User: Which surface does this 82-residue minibinder cover on its target, a DM13 domain-containing protein from Synechococcales?

Target: MSSLSRSTALLALALALAGAGCVKASQRTPSSALPQTQAESTAGAAMKKGVLHTGMFRKAEAPVQGSFTIRRDGNRTLLVLSDDFSTKAEAPDLKLALGREANPIAGSRPPAYPLQEGSYTVIAPLKAAKGGQVYELPAGFDLAGQGSVIIWCQQFNATMAWAPLAG

Starting binder: DEEARRILEEIAEYARREFGIEIRDLNGLFHLFLQFTSEHNIEDEEELERLKEAFSEASKTGDPEKIAELLRLFRDFIRRNQ

The two are predicted to dock like this:
Amino acid sequence: MSSLSRSTALLALALALAGAGCVKASQRTPSSALPQTQAESTAGAAMKKGVLHTGMFRKAEAPVQGSFTIRRDGNRTLLVLSDDFSTKAEAPDLKLALGREANPIAGSRPPAYPLQEGSYTVIAPLKAAKGGQVYELPAGFDLAGQGSVIIWCQQFNATMAWAPLAG
Amino acid sequence: DEEARRILEEIAEYARREFGIEIRDLNGLFHLFLQFTSEHNIEDEEELERLKEAFSEASKTGDPEKIAELLRLFRDFIRRNQ
Repeated sequence: MSSLSRSTALLALALALAGAGCVKASQRTPSSALPQTQAESTAGAAMKKGVLHTGMFRKAEAPVQGSFTIRRDGNRTLLVLSDDFSTKAEAPDLKLALGREANPIAGSRPPAYPLQEGSYTVIAPLKAAKGGQVYELPAGFDLAGQGSVIIWCQQFNATMAWAPLAG
Repeated sequence: DEEARRILEEIAEYARREFGIEIRDLNGLFHLFLQFTSEHNIEDEEELERLKEAFSEASKTGDPEKIAELLRLFRDFIRRNQ
């Protein structure tokens, strides 16, 4: 229907440092003569791909648009909301949270679809009701124990929208 | 106080009639607000922002005067947008 702005500029990766082809053998440490593939396959492949989870938001109390991506970025794990993300701006006190269950509202009902105590972890206040956003997960956060991403109005315990991690 | 109670009764009757919602606390009032704004086109953005702030202040403080203000704003909001 309406095309959201696709102003996601693909940043052309600058060429690696034009490190002056000091290609003199100083880069070939004999003890690290392991195939470049081992070093790259251990760190590079996992870090370059980086995506751990992605999914589309589903409505609960209110309409929602957009998706999330959880990805690695060096030693950090980031949760990214898409540029077309949109949730109910009328709701105050919005939080970004992760839920243990894939469907965090399966055991709740309208009105509000309240979350059960202990079923979620608040990551941060939602920075904006619309638009792309980036959040860093706490160091050592148990992402494997989570099943969903939640947009939550904490003040009224109202689940606005959610997305399963697995899909 | 007495005016606020009459306003609450008006809003509660509207909620039951139009949405099947029972208002027992601020949470119920908030739920009505979410359903109402999903079912109606809200053109006056300044009125909407005032109402959102009133909800936040009433919830954060529990102050009877803030709750009364919220009720007046919400009643007027409903009347103007239904």

Model: It covers mostly loops, including the target's E61, K88 through P92, and P111, along with strand residues C153 and M160 and helical Q155 and F156. The binder lays its second and third helices across this mix of charged and nonpolar groups. All structures and binding outcomes here are computed, not measured.

User: Assume F30N and L34A are introduced into the binder. Is binding predicted to drop?

Model: Yes, sharply. On helix 2, F30 rests against the target's A91, P92, C153 and F156, and L34 against its E61, K88 and M160. The candidate has no reliable pose. Losing nonpolar bulk is a likely cause, though the edits' effects cannot be separated.

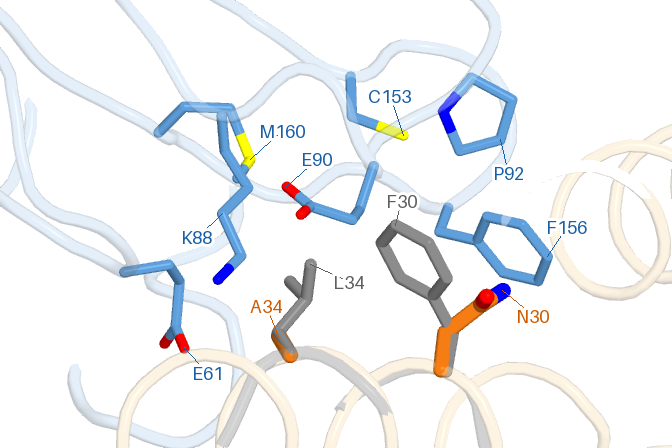
F30N and L34A on the earlier pose, old side chains gray and new orange, with target residues including K88, F156 and M160 in blue. Only one of the repeated predictions is pictured each time, with dashes for its possible hydrogen bonds; the discussion ignores those that don't recur across predictions.

User: I'm considering F30W with F33H. Does it bind better or worse than the running best?

Model: Far worse, by prediction, with no dependable placement. Tryptophan may be too large for F30's nonpolar patch, but the second helix 2 edit also replaces a ring lying against target E90, so the cause is uncertain.

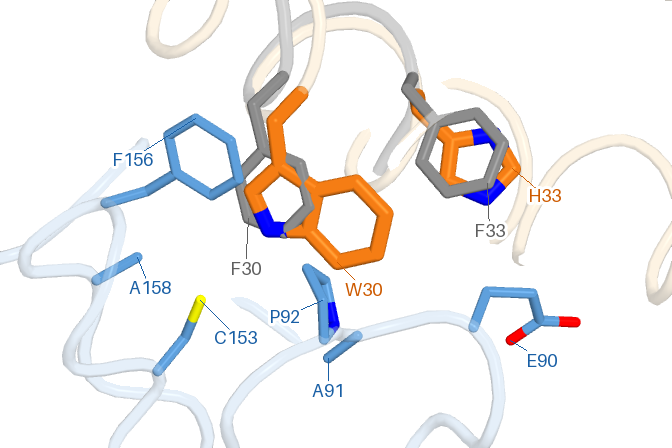
F30W and F33H near target E90, P92, C153 and F156.

User: True or false: H31Y with K52Y would outperform the running best.

Model: False, it is predicted to underperform. H31, on helix 2, hydrogen-bonds to target E61 and touches P111. K52, on helix 3, bonds to the target's A89 backbone and touches E90. Bulky tyrosines may fail to reproduce those bonds, but the new pose is too uncertain to tell.

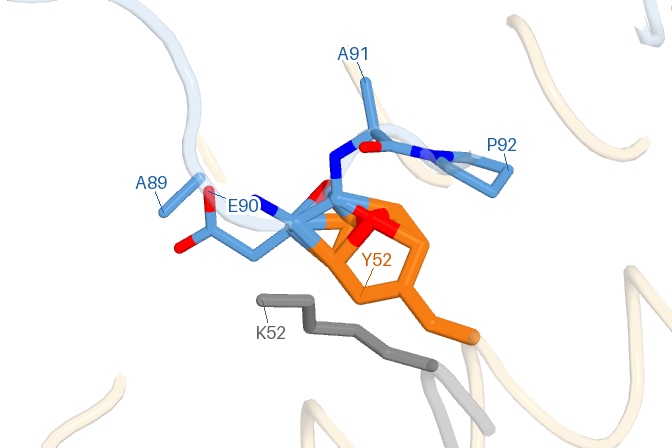
K52Y beside target A89, E90, A91 and P92.

User: Suppose N27Y and F33N go in. Is binding predicted to fall?

Model: No, it is predicted to stay about level. N27, on helix 2, touches target F156. Tyrosine keeps that contact, reaches P111 and A112, and hydrogen-bonds to E61 and the A112 backbone. The pose shifts, and binder N33 only grazes target E90. Gains and losses may cancel.

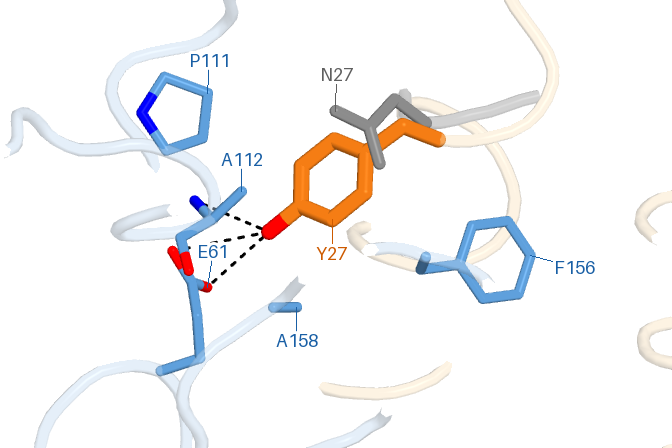
N27Y near target E61, P111, A112 and F156, with the old binder laid onto the new pose.

User: Would N27A bind better or worse than the running best?

Model: Neither, predicted binding is about the same. Alanine merely brushes the target's P111, A112 and F156, suggesting that asparagine's contact with F156 contributes little.

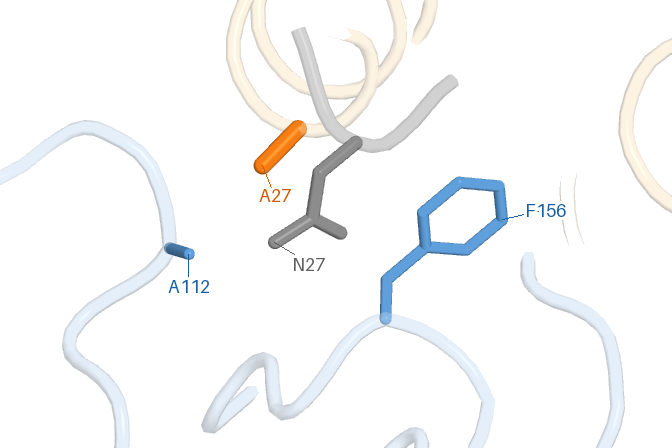
N27A beside target A112 and F156.

User: True or false: K52L would beat the running best.

Model: False, the two are predicted to roughly tie, so the starting design stays. Leucine trades lysine's contacts with target A89 and E90 for packing against P92, and binder S56 loses its backbone bond to target Q155. The nonpolar contact may offset the lost hydrogen bonds.

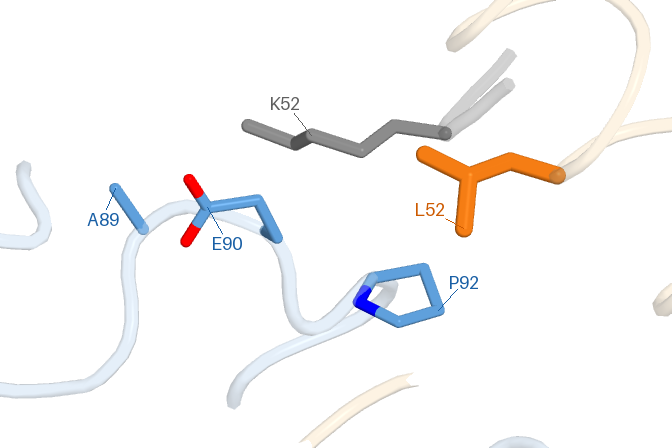
K52L beside target A89, E90 and P92.

User: Assume S59R is introduced. Is binding predicted to drop?

Model: No, it is predicted to rise greatly, and this candidate becomes the running best. Like serine, this helix 3 arginine lies against target Q155 and F156, but its longer chain plausibly covers them more fully. Elsewhere, binder L26 now meets target F156, and binder Q35 hydrogen-bonds to the target's E61 backbone.

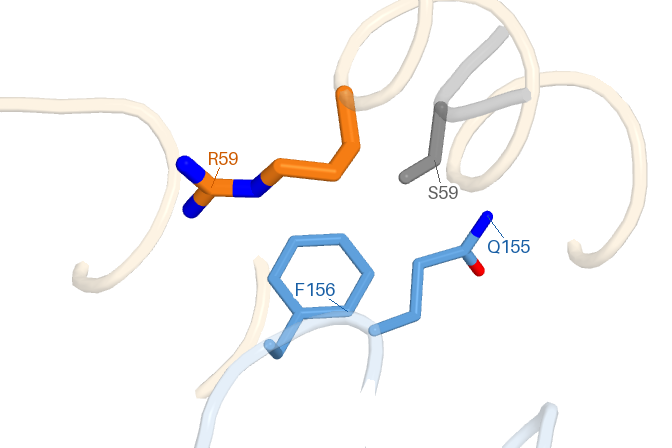
S59R beside target Q155 and F156.

User: I'm deciding whether to order R59L. Is it better or worse than the running best?

Model: Much worse in predicted binding. Leucine still touches target Q155 and F156, and binder L34 gains contact with target E61. However, the binder's L26, F30 and K52 lose their links to target F156, A91 and A89, respectively. Arginine's reach or polar tip may help seat the wider interface.

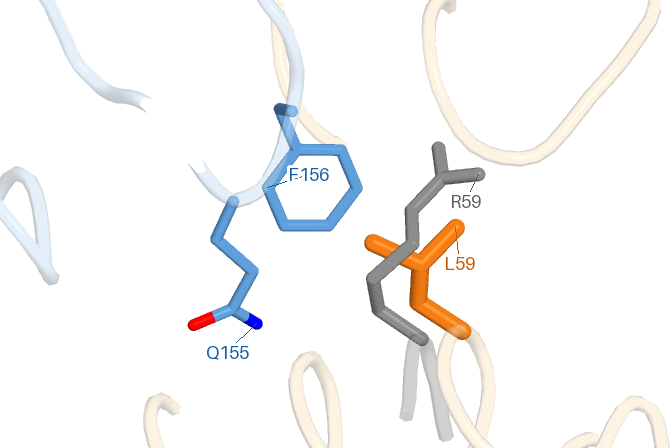
R59L beside target Q155 and F156.

User: True or false: L34E would outperform the running best.

Model: False, it is predicted to fall far behind, and no trustworthy pose emerges. In the running best, L34 sits against target K88 and M160. Despite the nearby lysine, burying a charge beside methionine and close to target E61 is probably costly.

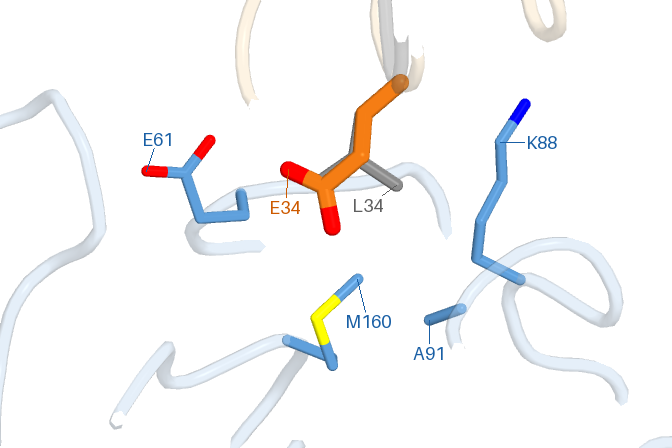
L34E on the earlier pose, near target E61, K88, A91 and M160.

User: Suppose the edit is L34F. Is binding predicted to weaken?

Model: Yes, greatly. Phenylalanine keeps leucine's partners, adds target E61 and A91, and bonds through its backbone to K88. Yet binder F30 leaves target A91, and binder Q35 and K52 lose their bonds to the target backbone. The rigid ring may gain contacts at its neighbours' expense.

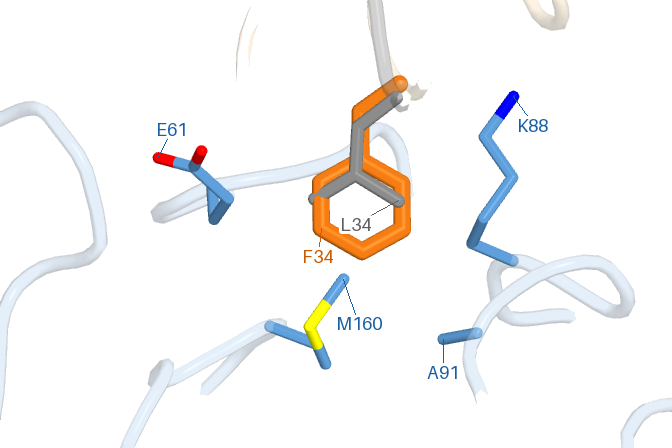
L34F among target E61, K88, A91 and M160.

User: Would an F30D candidate bind better or worse than the running best?

Model: Far worse, the prediction says, with no credible bound arrangement. Aspartate is short and charged, probably a poor substitute for a ring against the target's nonpolar A91, P92, C153 and F156. This single edit shows that position 30 matters in its own right.

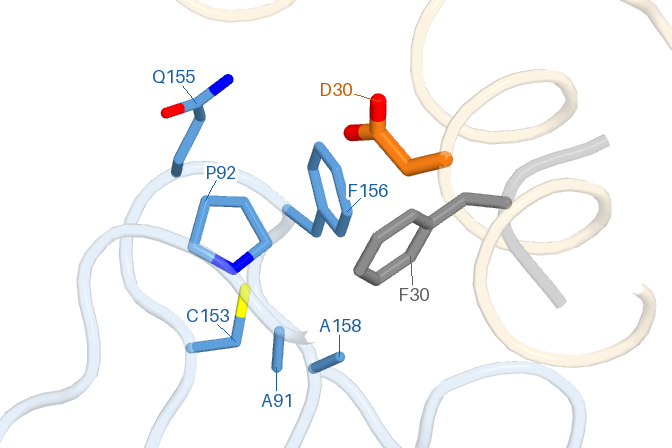
F30D near target A91, P92, C153 and F156.

User: True or false: F30M with S38K would beat the running best.

Model: False, predicted binding is far weaker and the pose unresolved. Methionine lacks F30's flat ring, while S38K replaces a helix 2 hydrogen bond to target K88 with a potentially repelling positive charge. Either edit or both could be responsible.

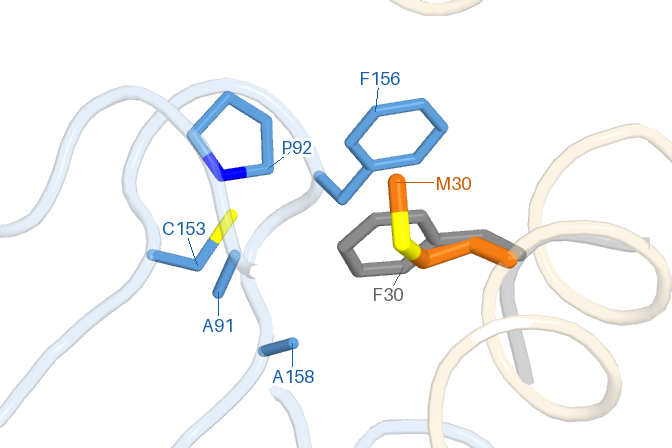
F30M on the earlier pose, near target P92, C153 and F156.

User: Assume T37N and K52H are introduced. Is binding predicted to drop?

Model: Yes, steeply. T37, on helix 2, hydrogen-bonds to target K88, whereas asparagine rests against E90. H52 bonds to the target backbone at E90 instead of A89 and touches E90 through P92. The pose shifts, and binder L34 and S38 also lose target K88, which may explain the decline.

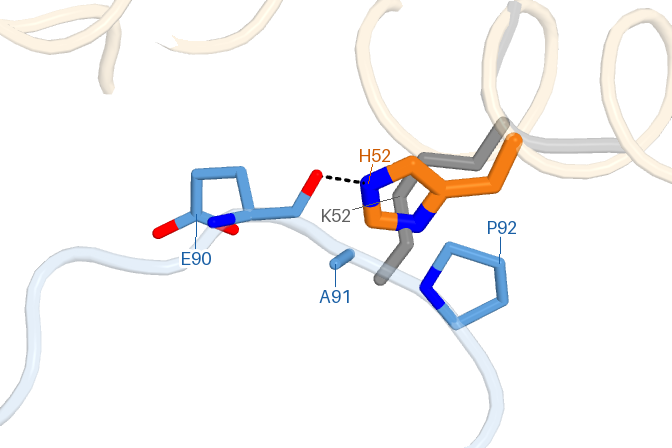
K52H near target E90, A91 and P92, with the old binder laid onto the new pose.

User: I'm weighing S38G. Does it bind better or worse than the running best?

Model: Worse, predicted binding drops. Without serine's hydroxyl, the hydrogen bond to target K88 disappears and little contact remains. Binder L26 also leaves target F156, and glycine may loosen the helix.

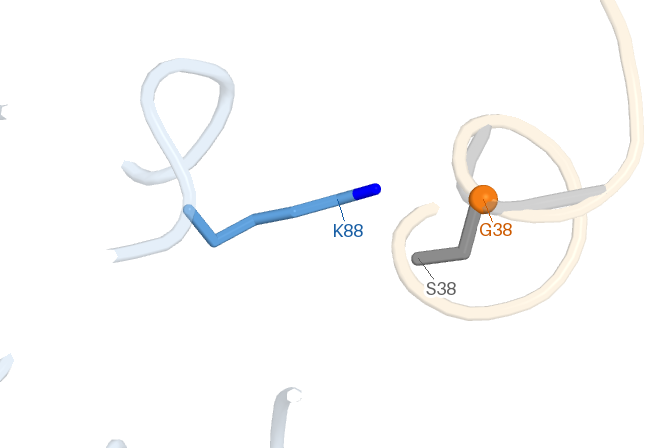
S38G beside target K88, with the old binder laid onto the new pose.

User: True or false: L34M would outperform the running best.

Model: True, it is predicted to bind better, and it joins S59R in the running best. In a shifted pose, methionine keeps target K88 and M160, adds E90 and A91, and bonds through its backbone to K88. A flexible nonpolar chain may fit where a rigid ring or a charge does not.

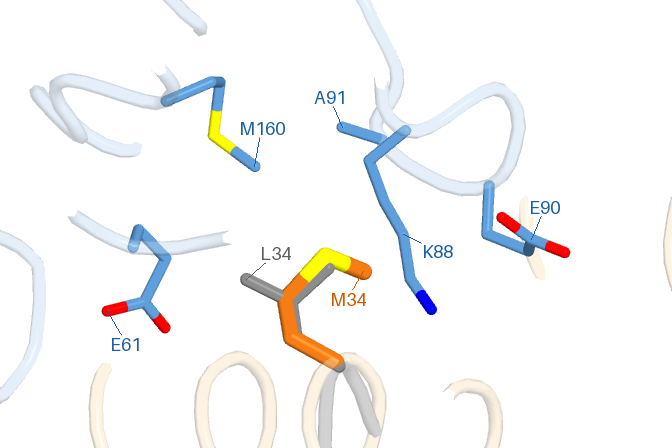
L34M near target K88, E90, A91 and M160, with the old binder laid onto the new pose.

User: Suppose S38D and N41P are added. Is binding predicted to fall?

Model: No, it is predicted to rise, and both edits are kept. Aspartate turns serine's hydrogen bond with target K88 into a salt bridge and touches P63. In a binder loop, N41 has no steady contact, and proline only skims target E90. As the pose shifts, binder I42 packs against target E90 and bonds to it through its own backbone, and binder L48 meets target A89. Binder F30 loses target A91 and P92, and T37 its backbone bond to target K88. Charge pairing and a stiffer loop could both help, but neither edit is tested alone.

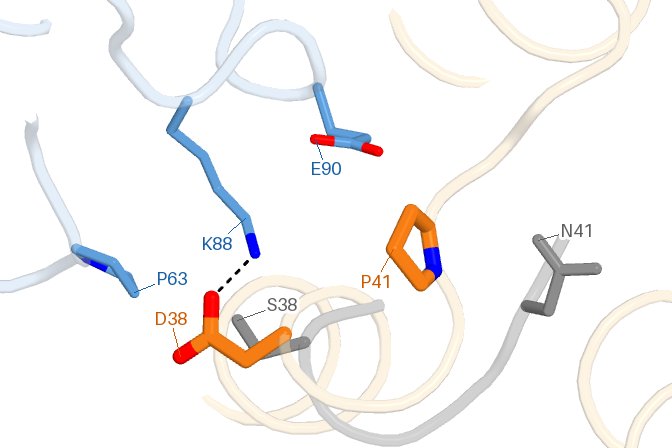
S38D and N41P near target P63, K88 and E90.

User: Which candidate is best overall?

Model: The one carrying L34M, S38D, N41P and S59R. It has a confidently modelled interface and is predicted to bind far better than the start.

Final binder: DEEARRILEEIAEYARREFGIEIRDLNGLFHLFMQFTDEHPIEDEEELERLKEAFSEARKTGDPEKIAELLRLFRDFIRRNQ

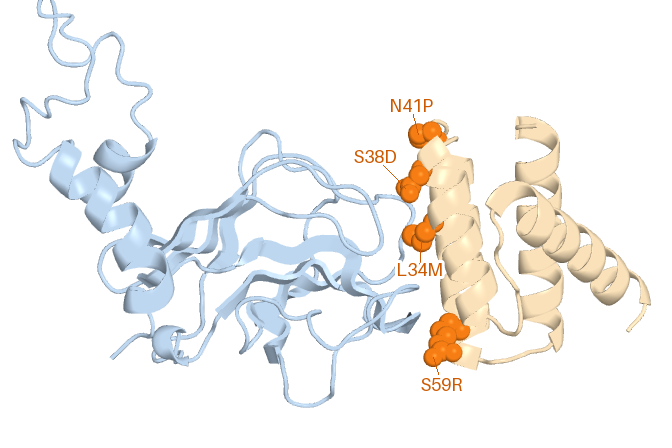
The whole final complex, target pale blue and binder pale orange, with side chains that differ from the start as orange spheres.

User: What does this target want from a binder?

Model: The predictions favor a nonpolar centre on helix 2, with phenylalanine at binder position 30 against target C153, F156 and A158, and methionine at 34 against target E61, K88, E90 and A91. Around it they favor polar partners: binder T37 and D38 for target K88, binder H31 for target E61, and the loop containing P41 for target E90, although those contributions are not individually isolated. On helix 3, they strongly prefer arginine at 59 to serine or leucine; in the final design it covers target Q155 and F156 and bonds to the Q155 backbone.

Binder position 27 tolerates alanine, and 52 tolerates leucine. The predictions argue against replacing F30, putting a negative charge or a rigid ring at 34, placing glycine at 38, or otherwise giving up the bonds to target K88.